The target is a CENP-V/GFA domain-containing protein from Hyphomicrobiales.

Target sequence: MVREVHGSCHCGAVKITVTRPPADVTECHCTICRRYAGLWAYYPVKDVSLTGPTEVYIWGRKYLEYHRCSNCGCVMAWLPRGEYPECGVNVRMLDFDINSVKLIVEEDASV

Starting binder: QRELSAEERREYEALYDALRARLAERFPSLGKSSGSSKFDRLLIRAFRRMMKDDDADMDRVINLAMKRLQ

The predicted pose of the binder on its target:
């Protein structure tokens, strides 16, 4: 049975909902992600609801928006600019046992 | 959700097309399956990493995407 999973930032001002539990979790080691310490699950953009006050960080080629709570700073998700079909959800923000699924470690692609 | 400018879109498309071409060149049997969902998933996965990291090497992101397939 597939059910929605809900989550929030630490202070609760930003809410996130995904239409189904993560199938796996990705630990990305690019320079942004090694600082954010995010653990990502990827969803079609339409399958993610992000509500509440966020601020956006844009870097590099500027194809991604990293959304964080404007109050407590929790990085909730990245959303694509343009036609890329998926977004990344920080599973740390979901009410979900991260240890229940496979962890995939992605090395730094520049090393 | 800001839209890309026309110039940004052209650059995005050029980068995406270059990655598609390289993936097809390295794995021709995957590239011959027009509309193949496996090829498309690999391309989406590899391009995600290009978007996250300006310094990402194209062949290395393809390698990372392939590892994820098992």
């Amino acid at each position: 049975m597939v059910r929605e999973v809900h989550g929030s930032c630490h202070c609760g001002a930003v809410k996130i909902t995904v239409t189904r539990p993560p199938a796996d979790v990705t630990e990305c080691h690019c320079t942004i992600c090694r600082r954010y310490a995010g653990l990502w699950a990827y969803y079609p953009v339409k399958d993610v609801s992000l509500t509440g006050p966020t601020e956006v960080y844009i870097w590099g080629r500027k194809y991604l928006e990293y959304h964080r709570c404007s109050n407590c700073g929790c990085v909730m998700a990245w959303l694509p600019r343009g036609e890329y079909p998926e977004c990344g959800v920080n599973v740390r923000m979901l009410d979900f046992d991260i240890n229940s699924v496979k962890l995939i470690v992605e090395e730094d692609a520049s090393v | 959700q800001r839209e890309l400018s026309a110039e940004e879109r052209r650059e995005y498309e050029a980068l995406y097309d270059a990655l598609r071409a390289r993936l097809a060149e390295r794995f021709p049997s995957l590239g011959k399956s027009s509309g193949s969902s496996k090829f498309d998933r690999l391309l989406i996965r590899a391009f995600r990493r290009m978007m996250k990291d300006d310094d990402a090497d194209m062949d290395r992101v393809i390698n990372l995407a392939m590892k994820r397939l098992q």

All structures and binding effects described here are predictions from computer models, not measurements.

## Variant 1: Arg41→Gln

Binder Arg41, in helix 3, has no stable contact with the target. What does neutral glutamine do here?

Result: Predicted binding is unchanged, and the starting binder remains the working design. Gln41 makes no lasting contact either, so the charge here seems to matter little.

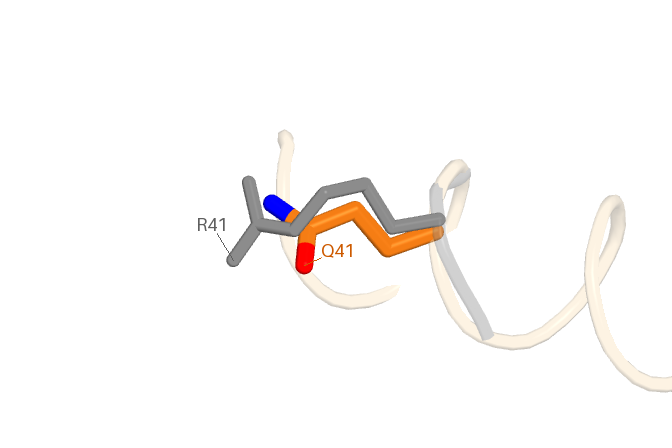
Arg41→Gln, with the old side chain gray and the new one orange; target residues, blue in these close-ups, are too distant to appear. Each close-up shows one of several predicted models, with close polar atoms joined by dashes; the text follows the consensus of the predictions, so the two can differ.

## Variant 2: Arg2→Ser

The backbone of Arg2, in the binder's opening loop, hydrogen-bonds to target Glu65. How does serine compare?

Result: The edit is predicted to be neutral and is not kept. Ser2 retains that bond and adds side-chain bonds to target Glu65 and Arg81. Binder Arg49 meanwhile loses its links to target Glu106 and Glu107, possibly offsetting the gain.

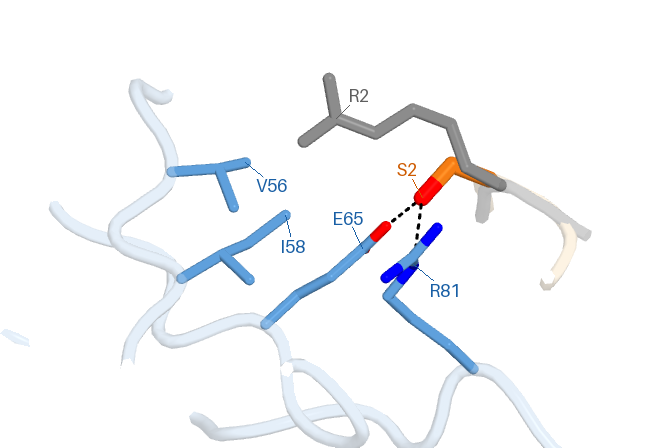
Arg2→Ser beside target Glu65 and Arg81.

## Variant 3: Met50→Phe

Binder Met50, in helix 3, hydrogen-bonds through its backbone to target Arg61. What follows from an aromatic replacement?

Result: Predicted affinity decreases, so Met50 stays. Phe50 lies against Arg61, but the hydrogen bond disappears, as do binder bonds to the backbone of target Glu107 and Asp108. The rigid ring may displace this end of the helix.

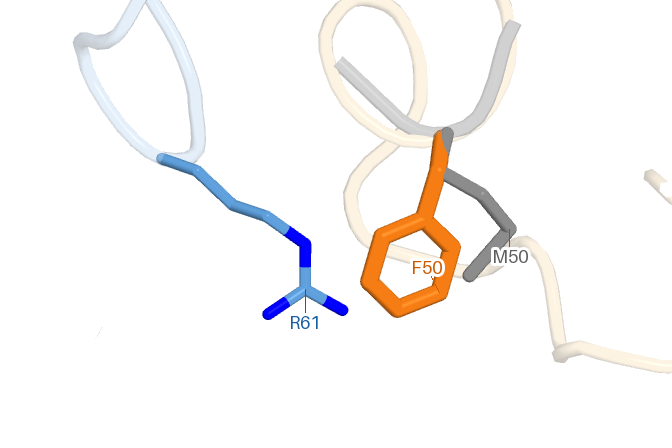
Met50→Phe beside target Arg61.

## Variant 4: Arg9→Glu

Binder Arg9, in helix 1, forms a salt bridge with target Glu83. What happens when its charge is reversed?

Result: The variant ranks about the same and is set aside. Glu9 has no persistent target contact, suggesting that the bridge contributes little, as is common for solvent-exposed ion pairs.

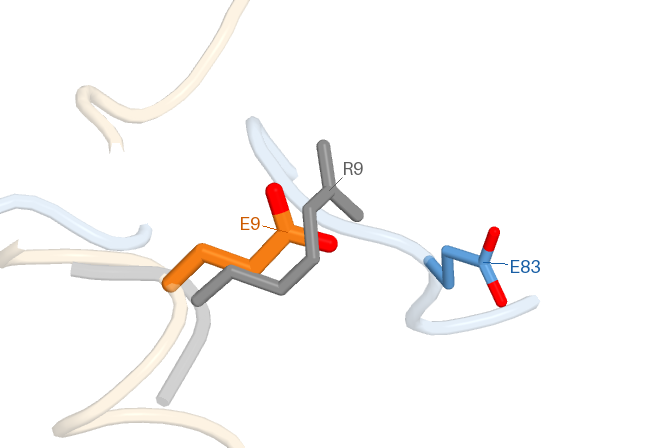
Arg9→Glu near target Glu83.

## Variant 5: Glu11→Phe, Met50→Ala, Met51→Phe, Ala56→Leu

Binder Met51 nestles against target Tyr63, Leu64 and Tyr84, and the Met50 backbone bonds to target Arg61. Binder Glu11 and Ala56 only graze target Tyr63 and Ala109, respectively. How do these edits fare together?

Result: Predicted binding is greatly reduced, and none is kept. The model cannot place the binder reliably, so there are no new contacts to interpret. Crowding around position 51 is plausible, but no single edit can be blamed.

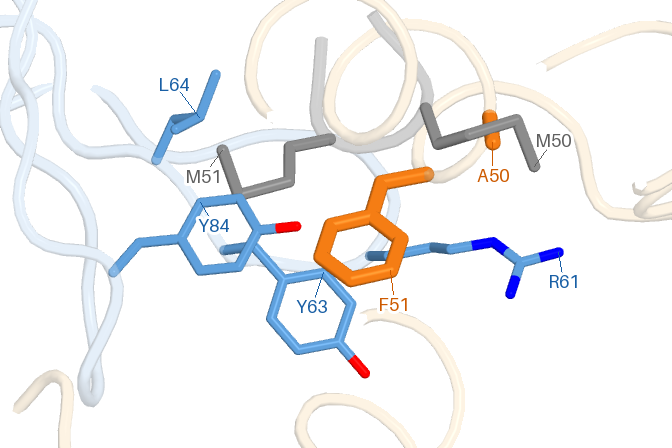
Met51→Phe and Met50→Ala with target Arg61, Tyr63, Leu64 and Tyr84.

## Variant 6: Glu3→Asp

Glu3, in the binder's opening loop, uses its backbone to bond to target Arg81. Does a shorter acid make a difference?

Result: Predicted affinity holds level, and Glu3 stays. Asp3 makes the same bond, as expected of a contact that does not involve the side chain.

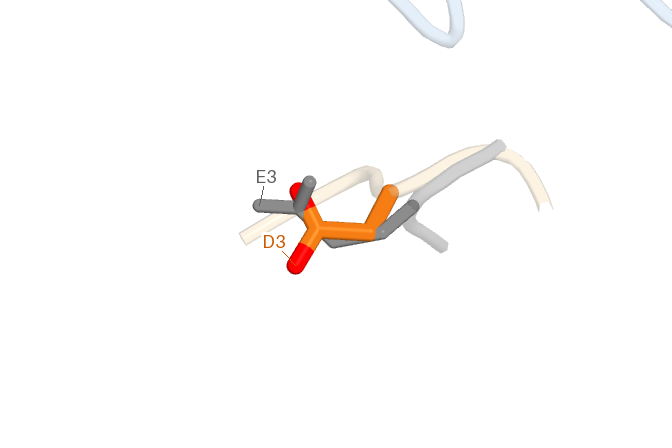
Glu3→Asp, with no target residue near enough to show.

## Variant 7: Phe47→Tyr

Binder Phe47, in helix 3, rests against target Tyr84. What does adding a hydroxyl do?

Result: The variant underperforms in silico and is dropped. Tyr47 still meets Tyr84, but binder Tyr12 trades its bonds to target Tyr63 and Tyr84 for others to Lys62 and Arg81. The hydroxyl may disturb the fit of this aromatic cluster.

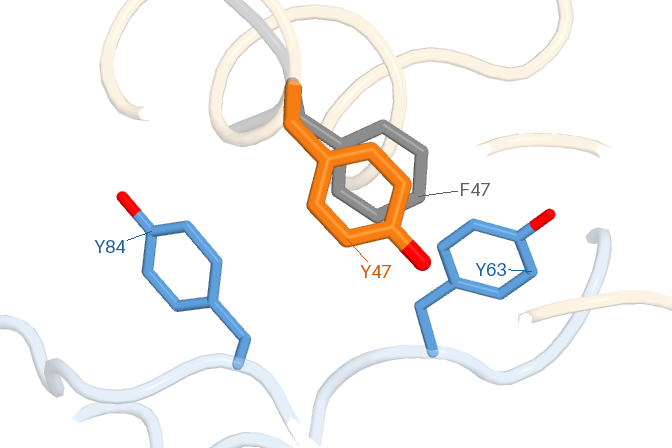
Phe47→Tyr with target Tyr63 and Tyr84.

## Variant 8: Tyr12→Phe, Lys52→Met, Asp54→Pro, Asn63→Thr

Binder Tyr12 contacts target Tyr63 and bonds to the Tyr84 backbone. Lys52, in the binder's helix 3, lies against target Cys28, Cys30, Leu64 and Trp78. The binder's loop residue Asp54 touches target Gly60 and forms a salt bridge and hydrogen bonds with Arg61, while binder Asn63 has no regular partner. What is the combined effect?

Result: Predicted binding is improved, and this becomes the working design. Phe12 packs against target Tyr63, Gly82 and Glu83, Met52 against Trp40, Leu64 and Trp78, and Pro54 against Trp59 and Gly60. Thr63 still has no partner.

Methionine probably suits its nonpolar surroundings better than charged lysine, and proline may stiffen the loop. However, the individual contributions cannot be separated.

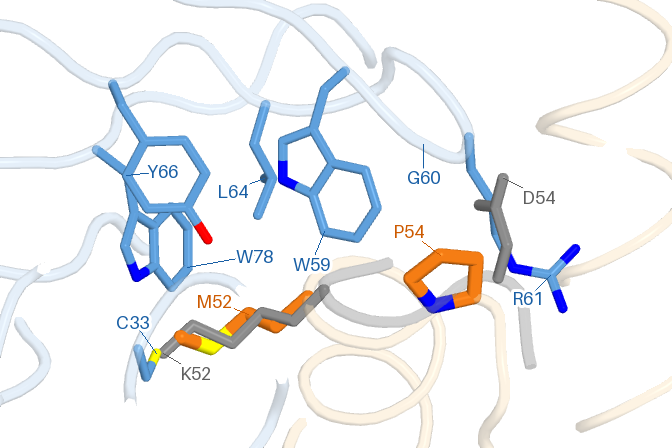
Lys52→Met and Asp54→Pro with target Trp59, Gly60, Arg61, Leu64 and Trp78.

## Variant 9: Phe12→Met, Arg48→Lys, Ala56→Trp, Arg68→Met

Binder Arg48 lies along target Tyr42 and Trp78 and pairs with Glu86, while binder Arg68, in helix 4, touches target Ile104 and pairs with Glu106. Binder Phe12 contacts target Tyr63, Gly82 and Glu83, and binder Ala56 brushes target Arg61 and Ala109. How does this set compare?

Result: It ranks far lower and is discarded. The binder shifts position, and both salt bridges vanish. Lys48 now meets target Leu64, Tyr66 and Trp78, while Met12 reaches Tyr63 and Tyr84, Trp56 reaches Asp108, and Met68 reaches Glu106. The altered seating may explain the drop, though which edit causes it is unknown.

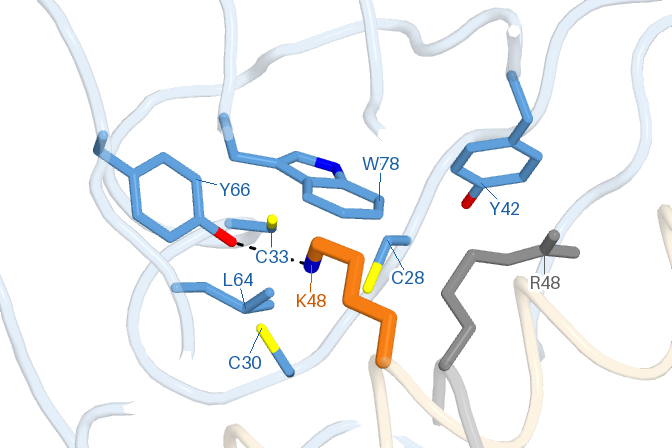
Arg48→Lys among target Tyr42, Leu64, Tyr66 and Trp78.

## Variant 10: Arg48→Ile

Binder Arg48 combines packing against target Tyr42 and Trp78 with a salt bridge to Glu86. What if it alone becomes nonpolar?

Result: Predicted binding is unchanged, and Arg48 stays. Ile48 loses the bridge but still covers both rings, and binder Phe12 and Tyr16 gain contact with target Tyr84. Nonpolar contact seems able to make up for the missing charge.

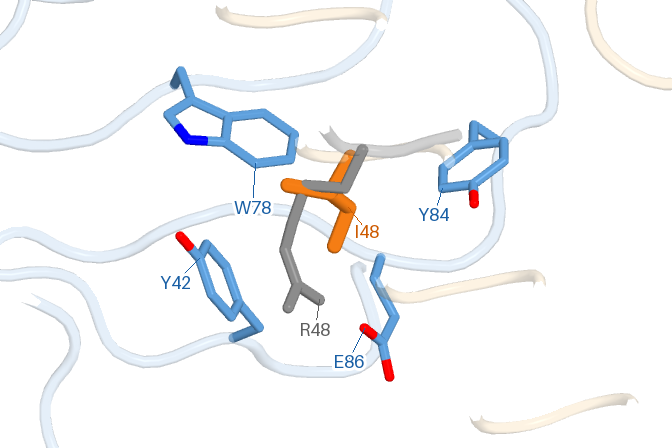
Arg48→Ile with target Tyr42, Trp78, Tyr84 and Glu86.

## Variant 11: Glu11→Arg

Binder Glu11, in helix 1, only skims target Tyr63. How does the opposite charge fare?

Result: This edit is predicted to be neutral and is not carried forward. Arg11 bonds to Tyr63 through its backbone, so the side-chain charge appears unimportant.

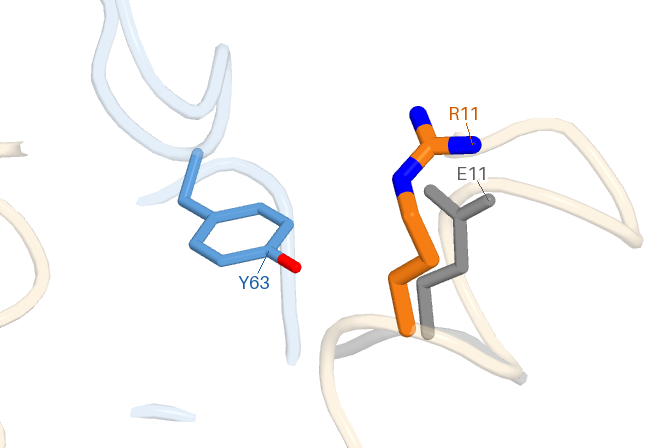
Glu11→Arg beside target Tyr63.

## Variant 12: Phe12→Tyr, Leu15→Tyr, Ile44→Met, Val61→Met

In the binder's helix 1, Phe12 contacts target Tyr63, Gly82 and Glu83, and Leu15 leans on target Arg61. Binder Ile44 covers target Tyr84 and Pro85, while binder Val61 grazes target Ala109. What do these replacements do?

Result: Predicted affinity decreases sharply, leaving the working design as it is. Tyr12 regains its bond to the target's Tyr84 backbone but leaves Gly82 and Glu83. Tyr15 moves from Arg61 to Tyr63, Met44 loses Pro85 and its backbone bond to Tyr84, and Met61 remains peripheral. Larger side chains may collectively spoil the fit around the target's tyrosines.

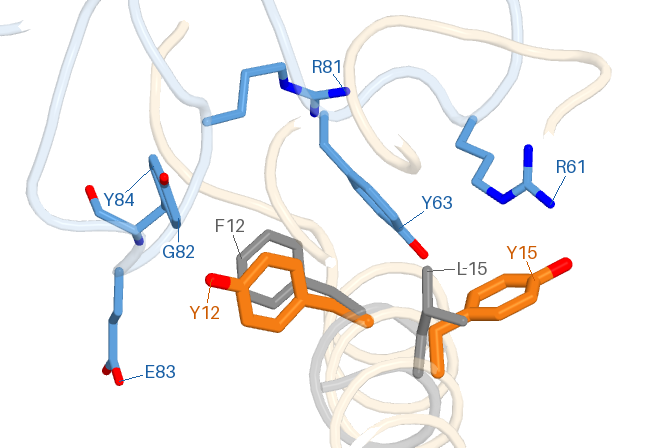
Phe12→Tyr and Leu15→Tyr with target Arg61, Tyr63, Gly82, Glu83 and Tyr84.

## Variant 13: Arg2→Ser

In the current working design, the backbone of binder Arg2 bonds to target Arg81. What does serine do in this background?

Result: The variant outperforms the working design in silico and replaces it. Ser2 bonds to target Glu65 and Arg81, and binder Ile44 gains contact with target Glu86. Serine makes the same bonds as in variant 2, but binder Arg49 now keeps its partners, which may explain the different outcome.

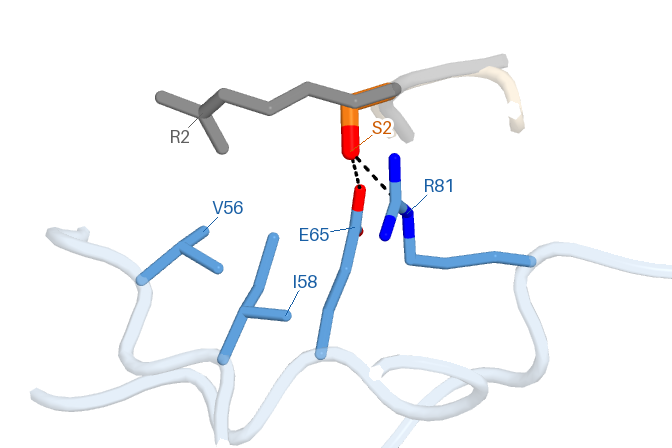
Arg2→Ser with target Ile58, Glu65 and Arg81.

## Variant 14: Leu15→Ile

Binder Leu15 sits against target Arg61. How does its isomer compare?

Result: The edit is predicted to be deleterious, so Leu15 stays. Ile15 still touches Arg61, but binder Phe12 loses target Glu83, and binder Ile44 loses target Glu86. Branching close to the backbone may nudge the helices out of position.

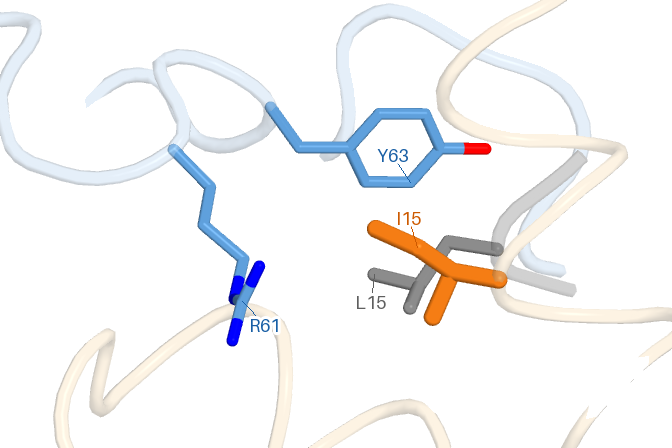
Leu15→Ile with target Arg61 and Tyr63.

## Variant 15: Gln1→Leu, Arg48→Trp, Arg49→Lys, Met52→Leu

Binder Gln1 touches target Glu65 and Leu79 and bonds to the Pro80 backbone. In the binder's helix 3, Arg48 engages target Tyr42, Trp78 and Glu86, Arg49 engages Glu106 and Glu107, and Met52 meets Trp40, Leu64 and Trp78. What happens when all are replaced?

Result: The variant ranks much lower and is not kept. Leu1 retains only target Leu79, and Lys49 switches to Asp108. Trp48 occupies Leu64, Tyr66 and Trp78, while Leu52 leaves the target tryptophans for Ile32, keeping Leu64. The bulky Trp48 may crowd out its neighbor, but the lost polar bonds could matter too.

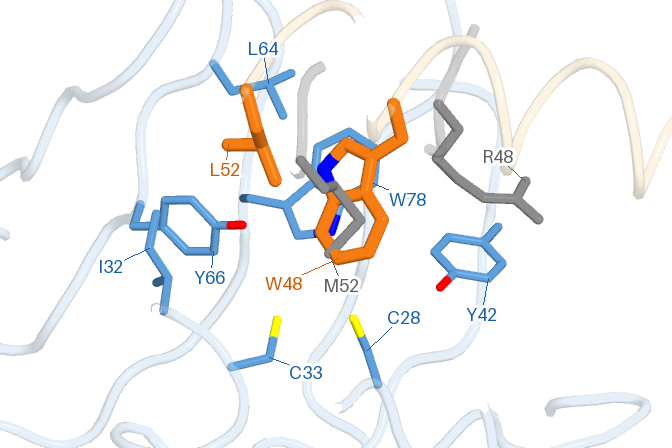
Met52→Leu and Arg48→Trp among target Ile32, Tyr42, Leu64, Tyr66 and Trp78.

## Variant 16: Asp55→Gly

The binder's loop residue Asp55 makes only glancing contact with target Ala109 and Ser110. What does removing its side chain do?

Result: Predicted binding is unchanged, and Asp55 stays. Gly55 is equally peripheral, suggesting that this side chain adds little.

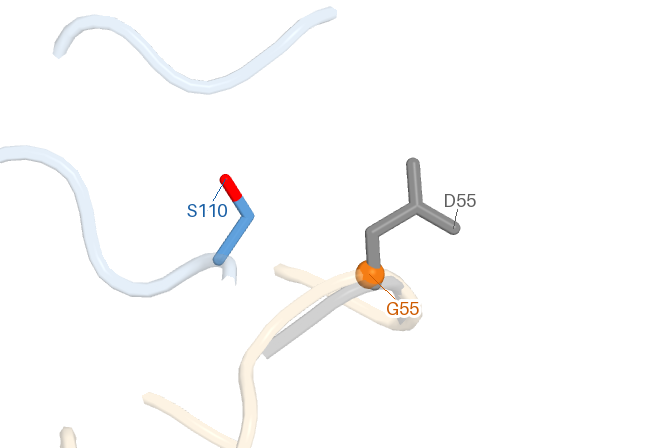
Asp55→Gly near target Ser110.

## What the predictions favor

The best design overall is variant 13, which carries Arg2→Ser, Tyr12→Phe, Lys52→Met, Asp54→Pro and Asn63→Thr.

Final binder: QSELSAEERREFEALYDALRARLAERFPSLGKSSGSSKFDRLLIRAFRRMMMDPDADMDRVITLAMKRLQ

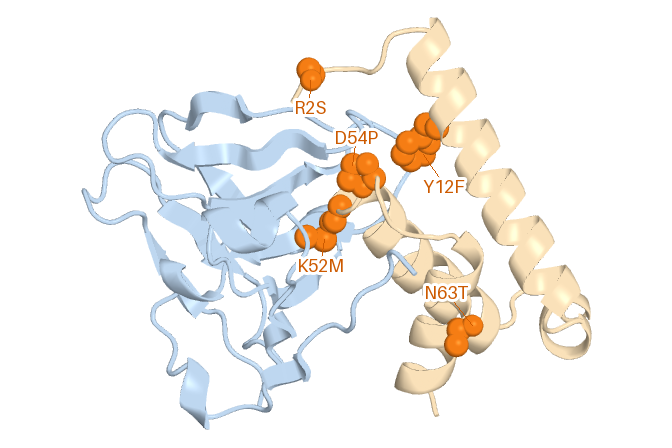
The final complex, with the target pale blue, the binder pale orange and the changed side chains as orange spheres.

The predictions favor closely fitted nonpolar side chains at the center. Binder Phe12, Ile44, Phe47 and Met51 surround target Tyr63 and Tyr84, with binder Leu15 against target Arg61. Binder Met52 meets the target's Trp40, Leu64 and Trp78 patch, and Pro54 meets Trp59, although these and Phe12 were introduced only as a group. Binder position 48 covers target Tyr42 and Trp78 with either arginine or isoleucine.

Polar contacts frame this center. A small hydrogen-bonding residue at binder position 2 can help, depending on the background. Binder Arg49, Arg60, Lys67 and Arg68 complement the target's acidic Glu106 to Asp108 stretch, though none was edited alone. Binder positions 3, 9, 11, 41 and 55 tolerate the single edits tried.

The predictions disfavor isoleucine at 15, tyrosine at 47 and phenylalanine at 50. They also argue for caution in reshaping several central side chains at once, particularly when adding bulk.